The starting design is an antibody Fv modelled against a bacterial DNA-binding response regulator, possibly just one domain of it.

Target sequence: MTATLNGEEIALTTREFSILDRLLSYPKQVFSRAQLMDEFWDSADAGNLRAVDVYITKLRQKLADCMDFDIVTVRGIGYKVVPR

Starting heavy chain (HC) and light chain (LC): VH: DVQLQESGPSLVKPSQTLSLTCSVTGDSSAEWYWSWIRKFPGNRLEYMGYVVDVSFTFYNPSLKSRISITRDTSKNQYYLDLNSVTTEDTATYYCANGPGRYWGQGTLVTVSA VL: DIVLTQSPATLSVTPGNSVSLSCRASQSVSNHLHWYQQKSHESPRLLIKFASTLESGIPSRFSGSGSGTDFTLSINSVETEDFGMYFCQQDSNFPYTFGGGTKLEIK

The two are predicted to dock like this:
Amino acid sequence: MTATLNGEEIALTTREFSILDRLLSYPKQVFSRAQLMDEFWDSADAGNLRAVDVYITKLRQKLADCMDFDIVTVRGIGYKVVPR
Amino acid sequence: DVQLQESGPSLVKPSQTLSLTCSVTGDSSAEWYWSWIRKFPGNRLEYMGYVVDVSFTFYNPSLKSRISITRDTSKNQYYLDLNSVTTEDTATYYCANGPGRYWGQGTLVTVSA
Amino acid sequence: DIVLTQSPATLSVTPGNSVSLSCRASQSVSNHLHWYQQKSHESPRLLIKFASTLESGIPSRFSGSGSGTDFTLSINSVETEDFGMYFCQQDSNFPYTFGGGTKLEIK
Repeated sequence: MTATLNGEEIALTTREFSILDRLLSYPKQVFSRAQLMDEFWDSADAGNLRAVDVYITKLRQKLADCMDFDIVTVRGIGYKVVPR
Repeated sequence: DVQLQESGPSLVKPSQTLSLTCSVTGDSSAEWYWSWIRKFPGNRLEYMGYVVDVSFTFYNPSLKSRISITRDTSKNQYYLDLNSVTTEDTATYYCANGPGRYWGQGTLVTVSA
Repeated sequence: DIVLTQSPATLSVTPGNSVSLSCRASQSVSNHLHWYQQKSHESPRLLIKFASTLESGIPSRFSGSGSGTDFTLSINSVETEDFGMYFCQQDSNFPYTFGGGTKLEIK
């Protein structure tokens, strides 16, 4: 998948890309772990909501130099993207 | 409400770079990612990519080595550069906000020798 | 890329009658399917978002249904202003893709 940050290509897996793209498409909207699991994991993988947390952590690491937005944890609810 | 307006050349020669500007007016404070979409002859639409603010972009893989989308916040404009064009890049080019609520009027760009 | 197949390619209708337009996705897009109208010499206009939510300002004769891979746009009692092209678009997975369109024309 093709993404750039500060003019440099960054490598995202298909699932990382899809999660990030979904969050970016609806800024300030909170997506629960269940919502993200339902959309981006197969039914055979359903139920392991911690997998969502792992992907958010990977995205935060890959986007550490991003100046435009943050992935924010909304405790007890889920994740959102907010503009800086 | 947000208004988008494309500007740039209507004719580009093969092998050159197609460069377009989208001027954004109105209250754009709720909008934060900006896209380019093109419509080929025969009504086929292609989503080209988007930029988030100034530094983060997603590009359609079919265009990845040829496309650049950038934004100048001081002018409230964003830009499309498409390198090494061929006649197959002849299309009507639209700027749009990311979710596609607001579209420009579109500008026809013909690639011809 | 997710392929969206629209049918029929052309639909001829007498004003006052109702029609349904089909959009089928090559894989599930959940409810991330949107419908646009484009009249001659105009830019696309969003009609339905998220499969079934009517965009503000769009007449209530338009409605959408479906989830997953099969989606329908319905126009109840077609008016002369409704003729033109209709496109479905998915934003479930990048790159976002559009259907090939259905031309709605006067019979």

Numbering runs sequentially along each chain, and residues without an HC or LC label belong to the target. All structures and binding effects here are computed estimates that experiments would have to confirm.

CDR-H2 runs alongside the target strand containing T2 and T4, pairing backbone to backbone, while HC F56 sits among hydrophobic residues including L20, L24 and L63. Nearby, HC W32 covers L24, P27, F69, V81 and P83. The light chain meets F17, D21, R22, Y26 and E39. Each round is compared with the parent sequence, the best design up to that point.

What happens with Y to F at HC position 50 and F to M at LC position 50? The pair is predicted to be deleterious. In the parent, HC Y50 hydrogen-bonds to D21 and LC F50 rests against Y26. The substitutions remove a hydroxyl and an aromatic ring, but the variant cannot be placed reliably, so neither loss can be singled out. The parent stays.

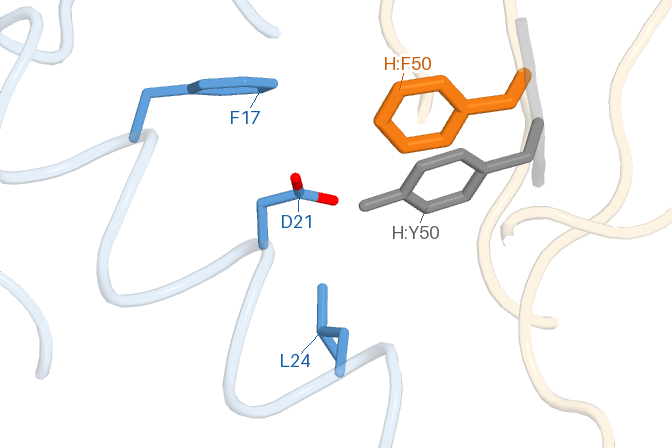
Y to F at HC position 50, with the old side chain gray, the new one orange, and target F17, D21 and L24 blue. In every panel, a dashed line is a polar contact in that particular model; the description keeps to bonds found in a majority of the models.

How about F to W at HC position 56 with F to K at LC position 50? The calculation disfavors this combination, and it is dropped. Tryptophan might crowd the hydrophobic pocket around HC F56, and lysine gives up the ring that lies against Y26. With no trustworthy model of the complex, both explanations are guesses.

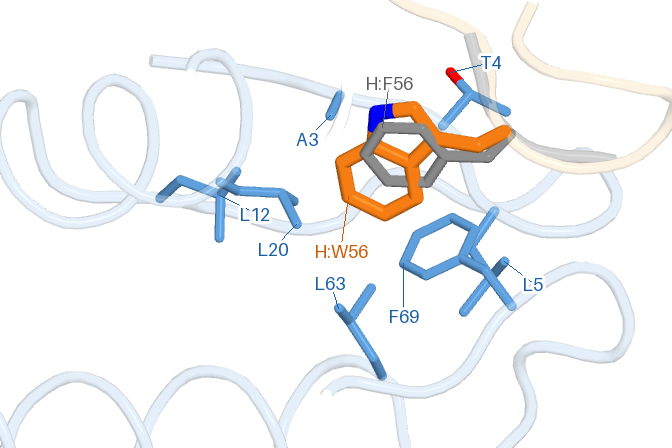
F to W at HC position 56, with target A3, L5, L20, L63 and F69.

What follows from W to V at HC position 32 and F to H at HC position 58? Together they are predicted to be severely damaging, so the parent stands. HC W32 spans a broad nonpolar patch and hydrogen-bonds to the L24 backbone, which a valine side chain could hardly reproduce. Histidine adds polarity where HC F58 meets A3, L12 and F17. The variant's placement is too uncertain to divide the blame.

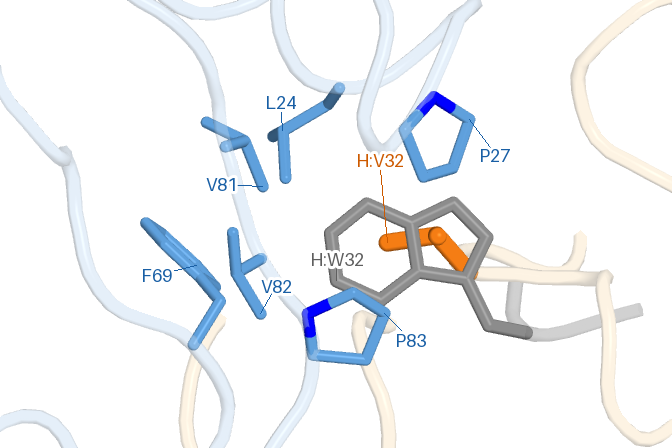
W to V at HC position 32, with target L24, P27, F69, V81 and P83.

In CDR-L3, what is the effect of S to L at LC position 92 and Y to H at LC position 96? This round is computed to be favorable, and both substitutions enter the parent sequence. LC L92 trades a backbone hydrogen bond to R22 for contact with E39 and F40. LC H96 keeps the hydrogen bond to D21 but loses the one to S25. The added nonpolar contact may explain the gain, though neither substitution is tested alone.

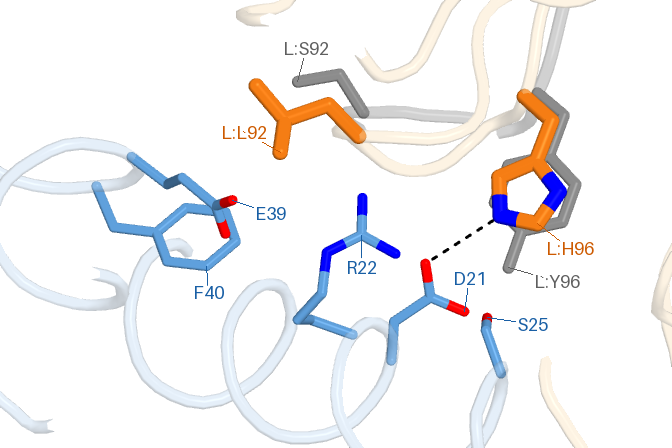
S to L at LC position 92 and Y to H at LC position 96, with target D21, R22, S25, E39 and F40.

How does the design respond to S to G at HC position 55 and Y to W at HC position 59? The predicted effect is very harmful, and the pair is discarded. Glycine retains the backbone bond to N6 but loses serine's hydrogen bonds to D68, and HC V52 parts from F69. HC W59 lies against T2 and T4, where tyrosine only grazed T2. A looser CDR-H2 is a plausible cause, although the tryptophan may contribute.

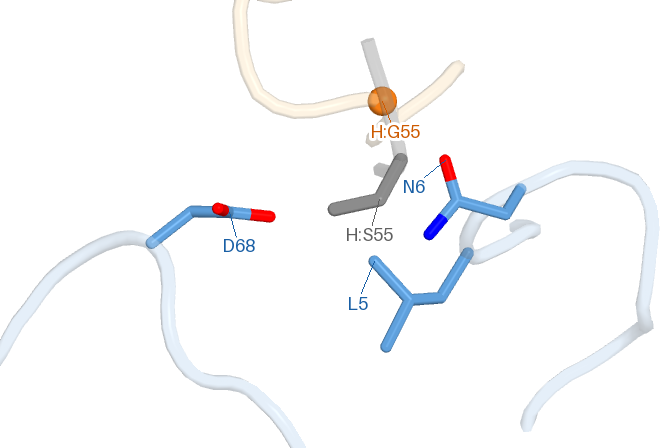
S to G at HC position 55, with target L5, N6 and D68.

And S to H at HC position 55 on its own? It is predicted to be neutral, and serine stays. Histidine preserves the hydrogen bonds to N6 and D68 and also leans on D68. The position apparently accepts a larger polar side chain that maintains these bonds.

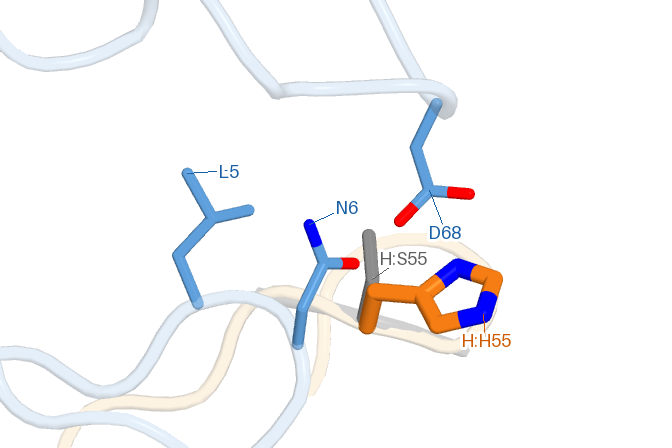
S to H at HC position 55, with target L5, N6 and D68.

What does F to A at HC position 58 do? The calculation favors it, and it is carried forward. Alanine still touches F17 but gives up phenylalanine's contacts with A3 and L12, while HC F56 gains I10 and L12. The two rings may have been competing for space, so that removing one lets the other settle in.

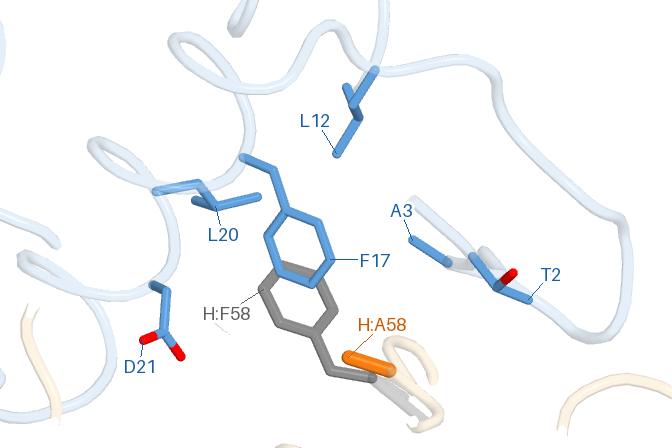
F to A at HC position 58, with target A3, L12, F17, L20 and D21.

What of A to P at HC position 58 with Y to T at HC position 59? The pair is computed to be highly unfavorable and is not kept. Proline still touches F17, and threonine retains the backbone bond to T2 but no longer rests against it. HC T57 loses its side-chain bond to T4, and HC Y33 switches its hydrogen bond from D21 to S25. Proline's rigid backbone may distort the strand, though the missing tyrosine ring could also matter.

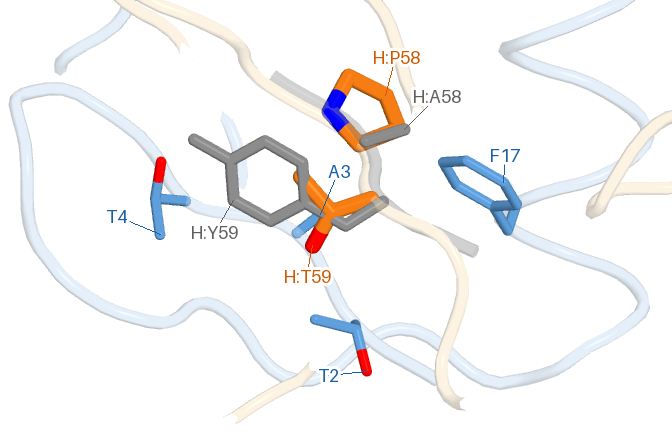
A to P at HC position 58 and Y to T at HC position 59, with target T2, A3, T4 and F17.

How does F to Y at HC position 56 fare? It is predicted to be deleterious, so phenylalanine remains. Tyrosine keeps A3, L20, L24, L63 and F69 but loses I10 and L12, and its hydroxyl finds no partner on the target. The pocket seems to prefer a wholly nonpolar ring of phenylalanine's size, which also fits the earlier round with tryptophan.

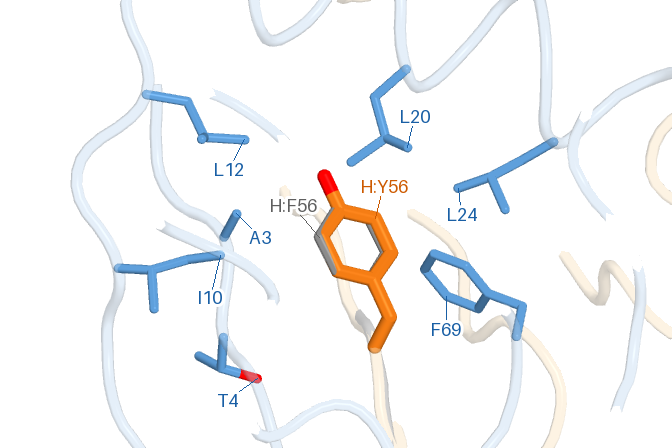
F to Y at HC position 56, with target A3, I10, L12, L20, L24 and F69.

In CDR-L1, what comes of H to S at LC position 32? This substitution is predicted to be advantageous and joins the parent sequence. Histidine presses against R22 and E39 and hydrogen-bonds to both. Serine keeps only the bond to R22, while LC D91 gains one to Y26. A smaller polar residue may relieve crowding among these long charged side chains.

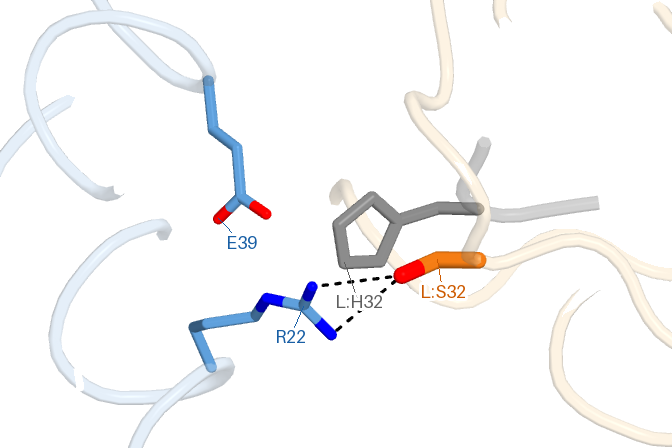
H to S at LC position 32, with target R22 and E39.

What results from N to R at LC position 31 and L to K at LC position 92? The prediction is that they are beneficial, and both are adopted. Asparagine only brushed R22, and arginine finds no lasting partner. LC K92 gives up leucine's contacts with R22 and E39, stays against F40, and bonds through its backbone to S18. LC S30 and LC S32 gain hydrogen bonds to E39. Positive charge may suit the acidic D38 and E39, although neither new residue forms a salt bridge and their contributions cannot be separated.

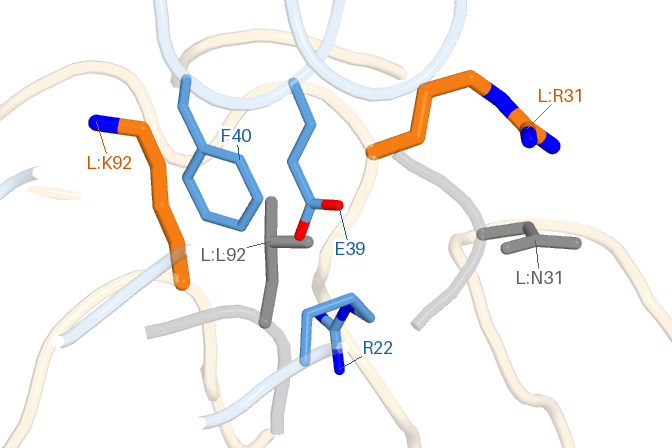
L to K at LC position 92 and N to R at LC position 31, with target R22, E39 and F40.

What about K to W at LC position 92? The calculation strongly disfavors it, and lysine is retained. Tryptophan lies against E39 but loses F40 and the S18 bond, and LC S30 lets go of the E39 backbone. Since both leucine and lysine reach F40, a rigid double ring is probably too bulky here.

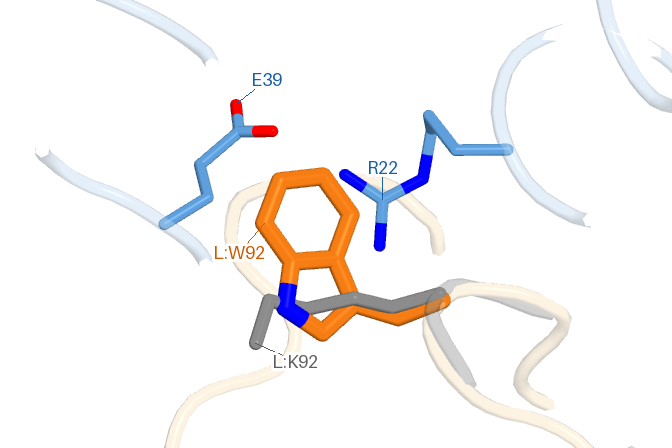
K to W at LC position 92, with the old binder laid onto the new pose beside target R22 and E39.

What is the effect of T to S at HC position 57? It is predicted to be tolerated, without a gain, so the parent is unchanged. The side-chain hydrogen bond to T4 disappears while the backbone pairing survives, suggesting that the backbone does the more important work.

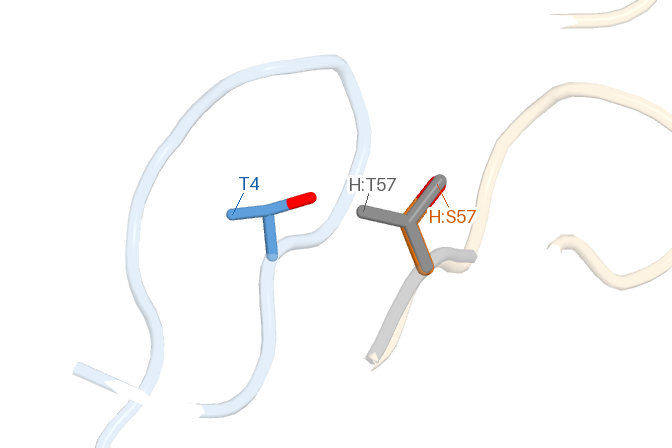
T to S at HC position 57, with target T4.

How do Y to R at HC position 33 and S to H at LC position 32 play out? They are computed to be unfavorable and are set aside. HC R33 replaces tyrosine's hydrogen bond to D21 with a salt bridge and bonds to S25, but loses contact with L24. LC H32 bonds to R22 and Y26 instead of R22 and E39, and HC P99 leaves Y26. Histidine already fared worse than serine at this position, so arginine may not be responsible.

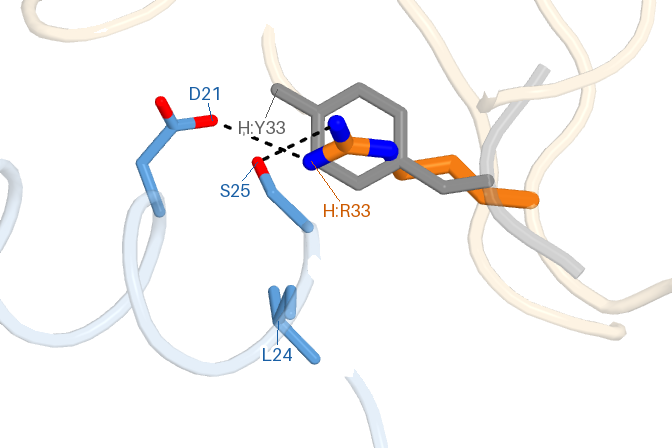
Y to R at HC position 33, with target D21, L24 and S25.

What happens with Y to L at HC position 50 and N to Y at LC position 93? The pair is predicted to be harmless but no help, and the parent stays. Leucine loses the hydrogen bond to D21 and only skims the target. LC Y93 exchanges a hydrogen bond to S18 for contact with T14. Either the changes offset each other or those bonds matter little.

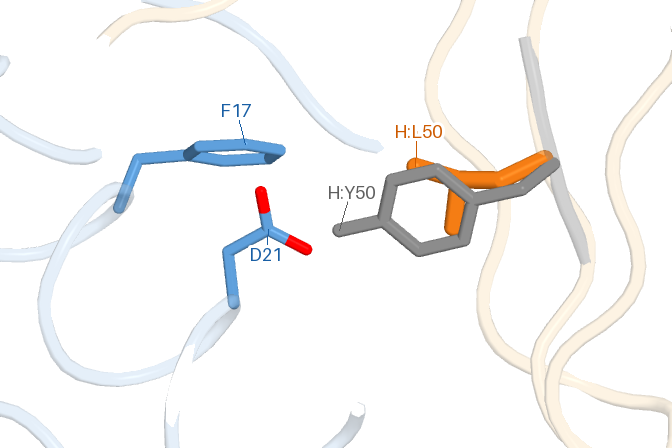
Y to L at HC position 50, with target F17 and D21.

And D to L at HC position 53? The computed effect is neutral, so aspartate is kept. Leucine removes a negative charge close to D68 and adds contact with F69. That looks helpful chemically, and the contacts do not explain why no gain follows.

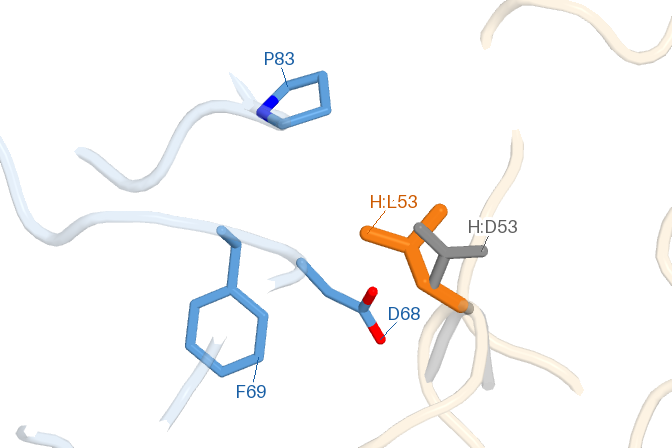
D to L at HC position 53, with target D68, F69 and P83.

The best design is the parent sequence established in round 11. It carries HC A58 and LC R31, S32, K92 and H96. It is predicted to be far more favorable than the starting design, and its interface is modelled with confidence.

Final sequences: VH: DVQLQESGPSLVKPSQTLSLTCSVTGDSSAEWYWSWIRKFPGNRLEYMGYVVDVSFTAYNPSLKSRISITRDTSKNQYYLDLNSVTTEDTATYYCANGPGRYWGQGTLVTVSA VL: DIVLTQSPATLSVTPGNSVSLSCRASQSVSRSLHWYQQKSHESPRLLIKFASTLESGIPSRFSGSGSGTDFTLSINSVETEDFGMYFCQQDKNFPHTFGGGTKLEIK

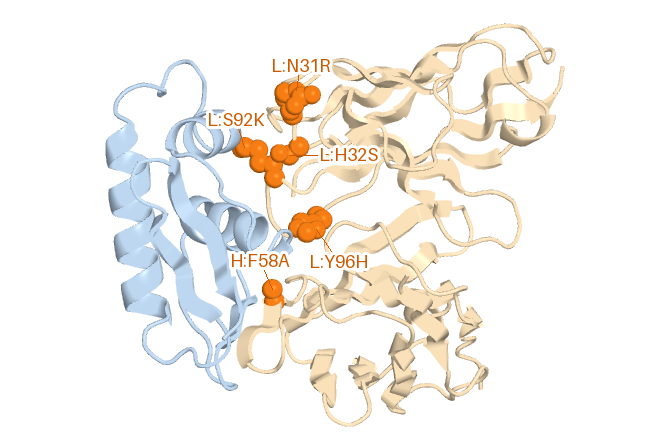
The whole final complex, with the target pale blue, the binder pale orange, and side chains that differ from the start as orange spheres.

Against this target, the predictions favor a hydrophobic anchor beside a paired strand. Phenylalanine at HC 56 fills the pocket by I10, L20, L24 and L63, helped by a small alanine at HC 58. CDR-H2 pairs with the backbone at T2, T4 and N6, with serine or histidine at HC 55 bonding to D68. HC W32 covers the neighboring nonpolar patch, though it is never varied alone.

On the polar face, the favored design offers D21 hydrogen bonds from HC Y33, HC Y50 and LC H96, and offers R22 a salt bridge from LC D91. The predictions prefer a small polar residue at LC 32 and a flexible side chain at LC 92 that reaches F40.

The clearest things to avoid are tyrosine at HC 56, tryptophan at LC 92, and bulky rings at HC 58 or LC 32. Glycine at HC 55, proline at HC 58 and valine at HC 32 are also suspect, though each appears only in a disfavored pair.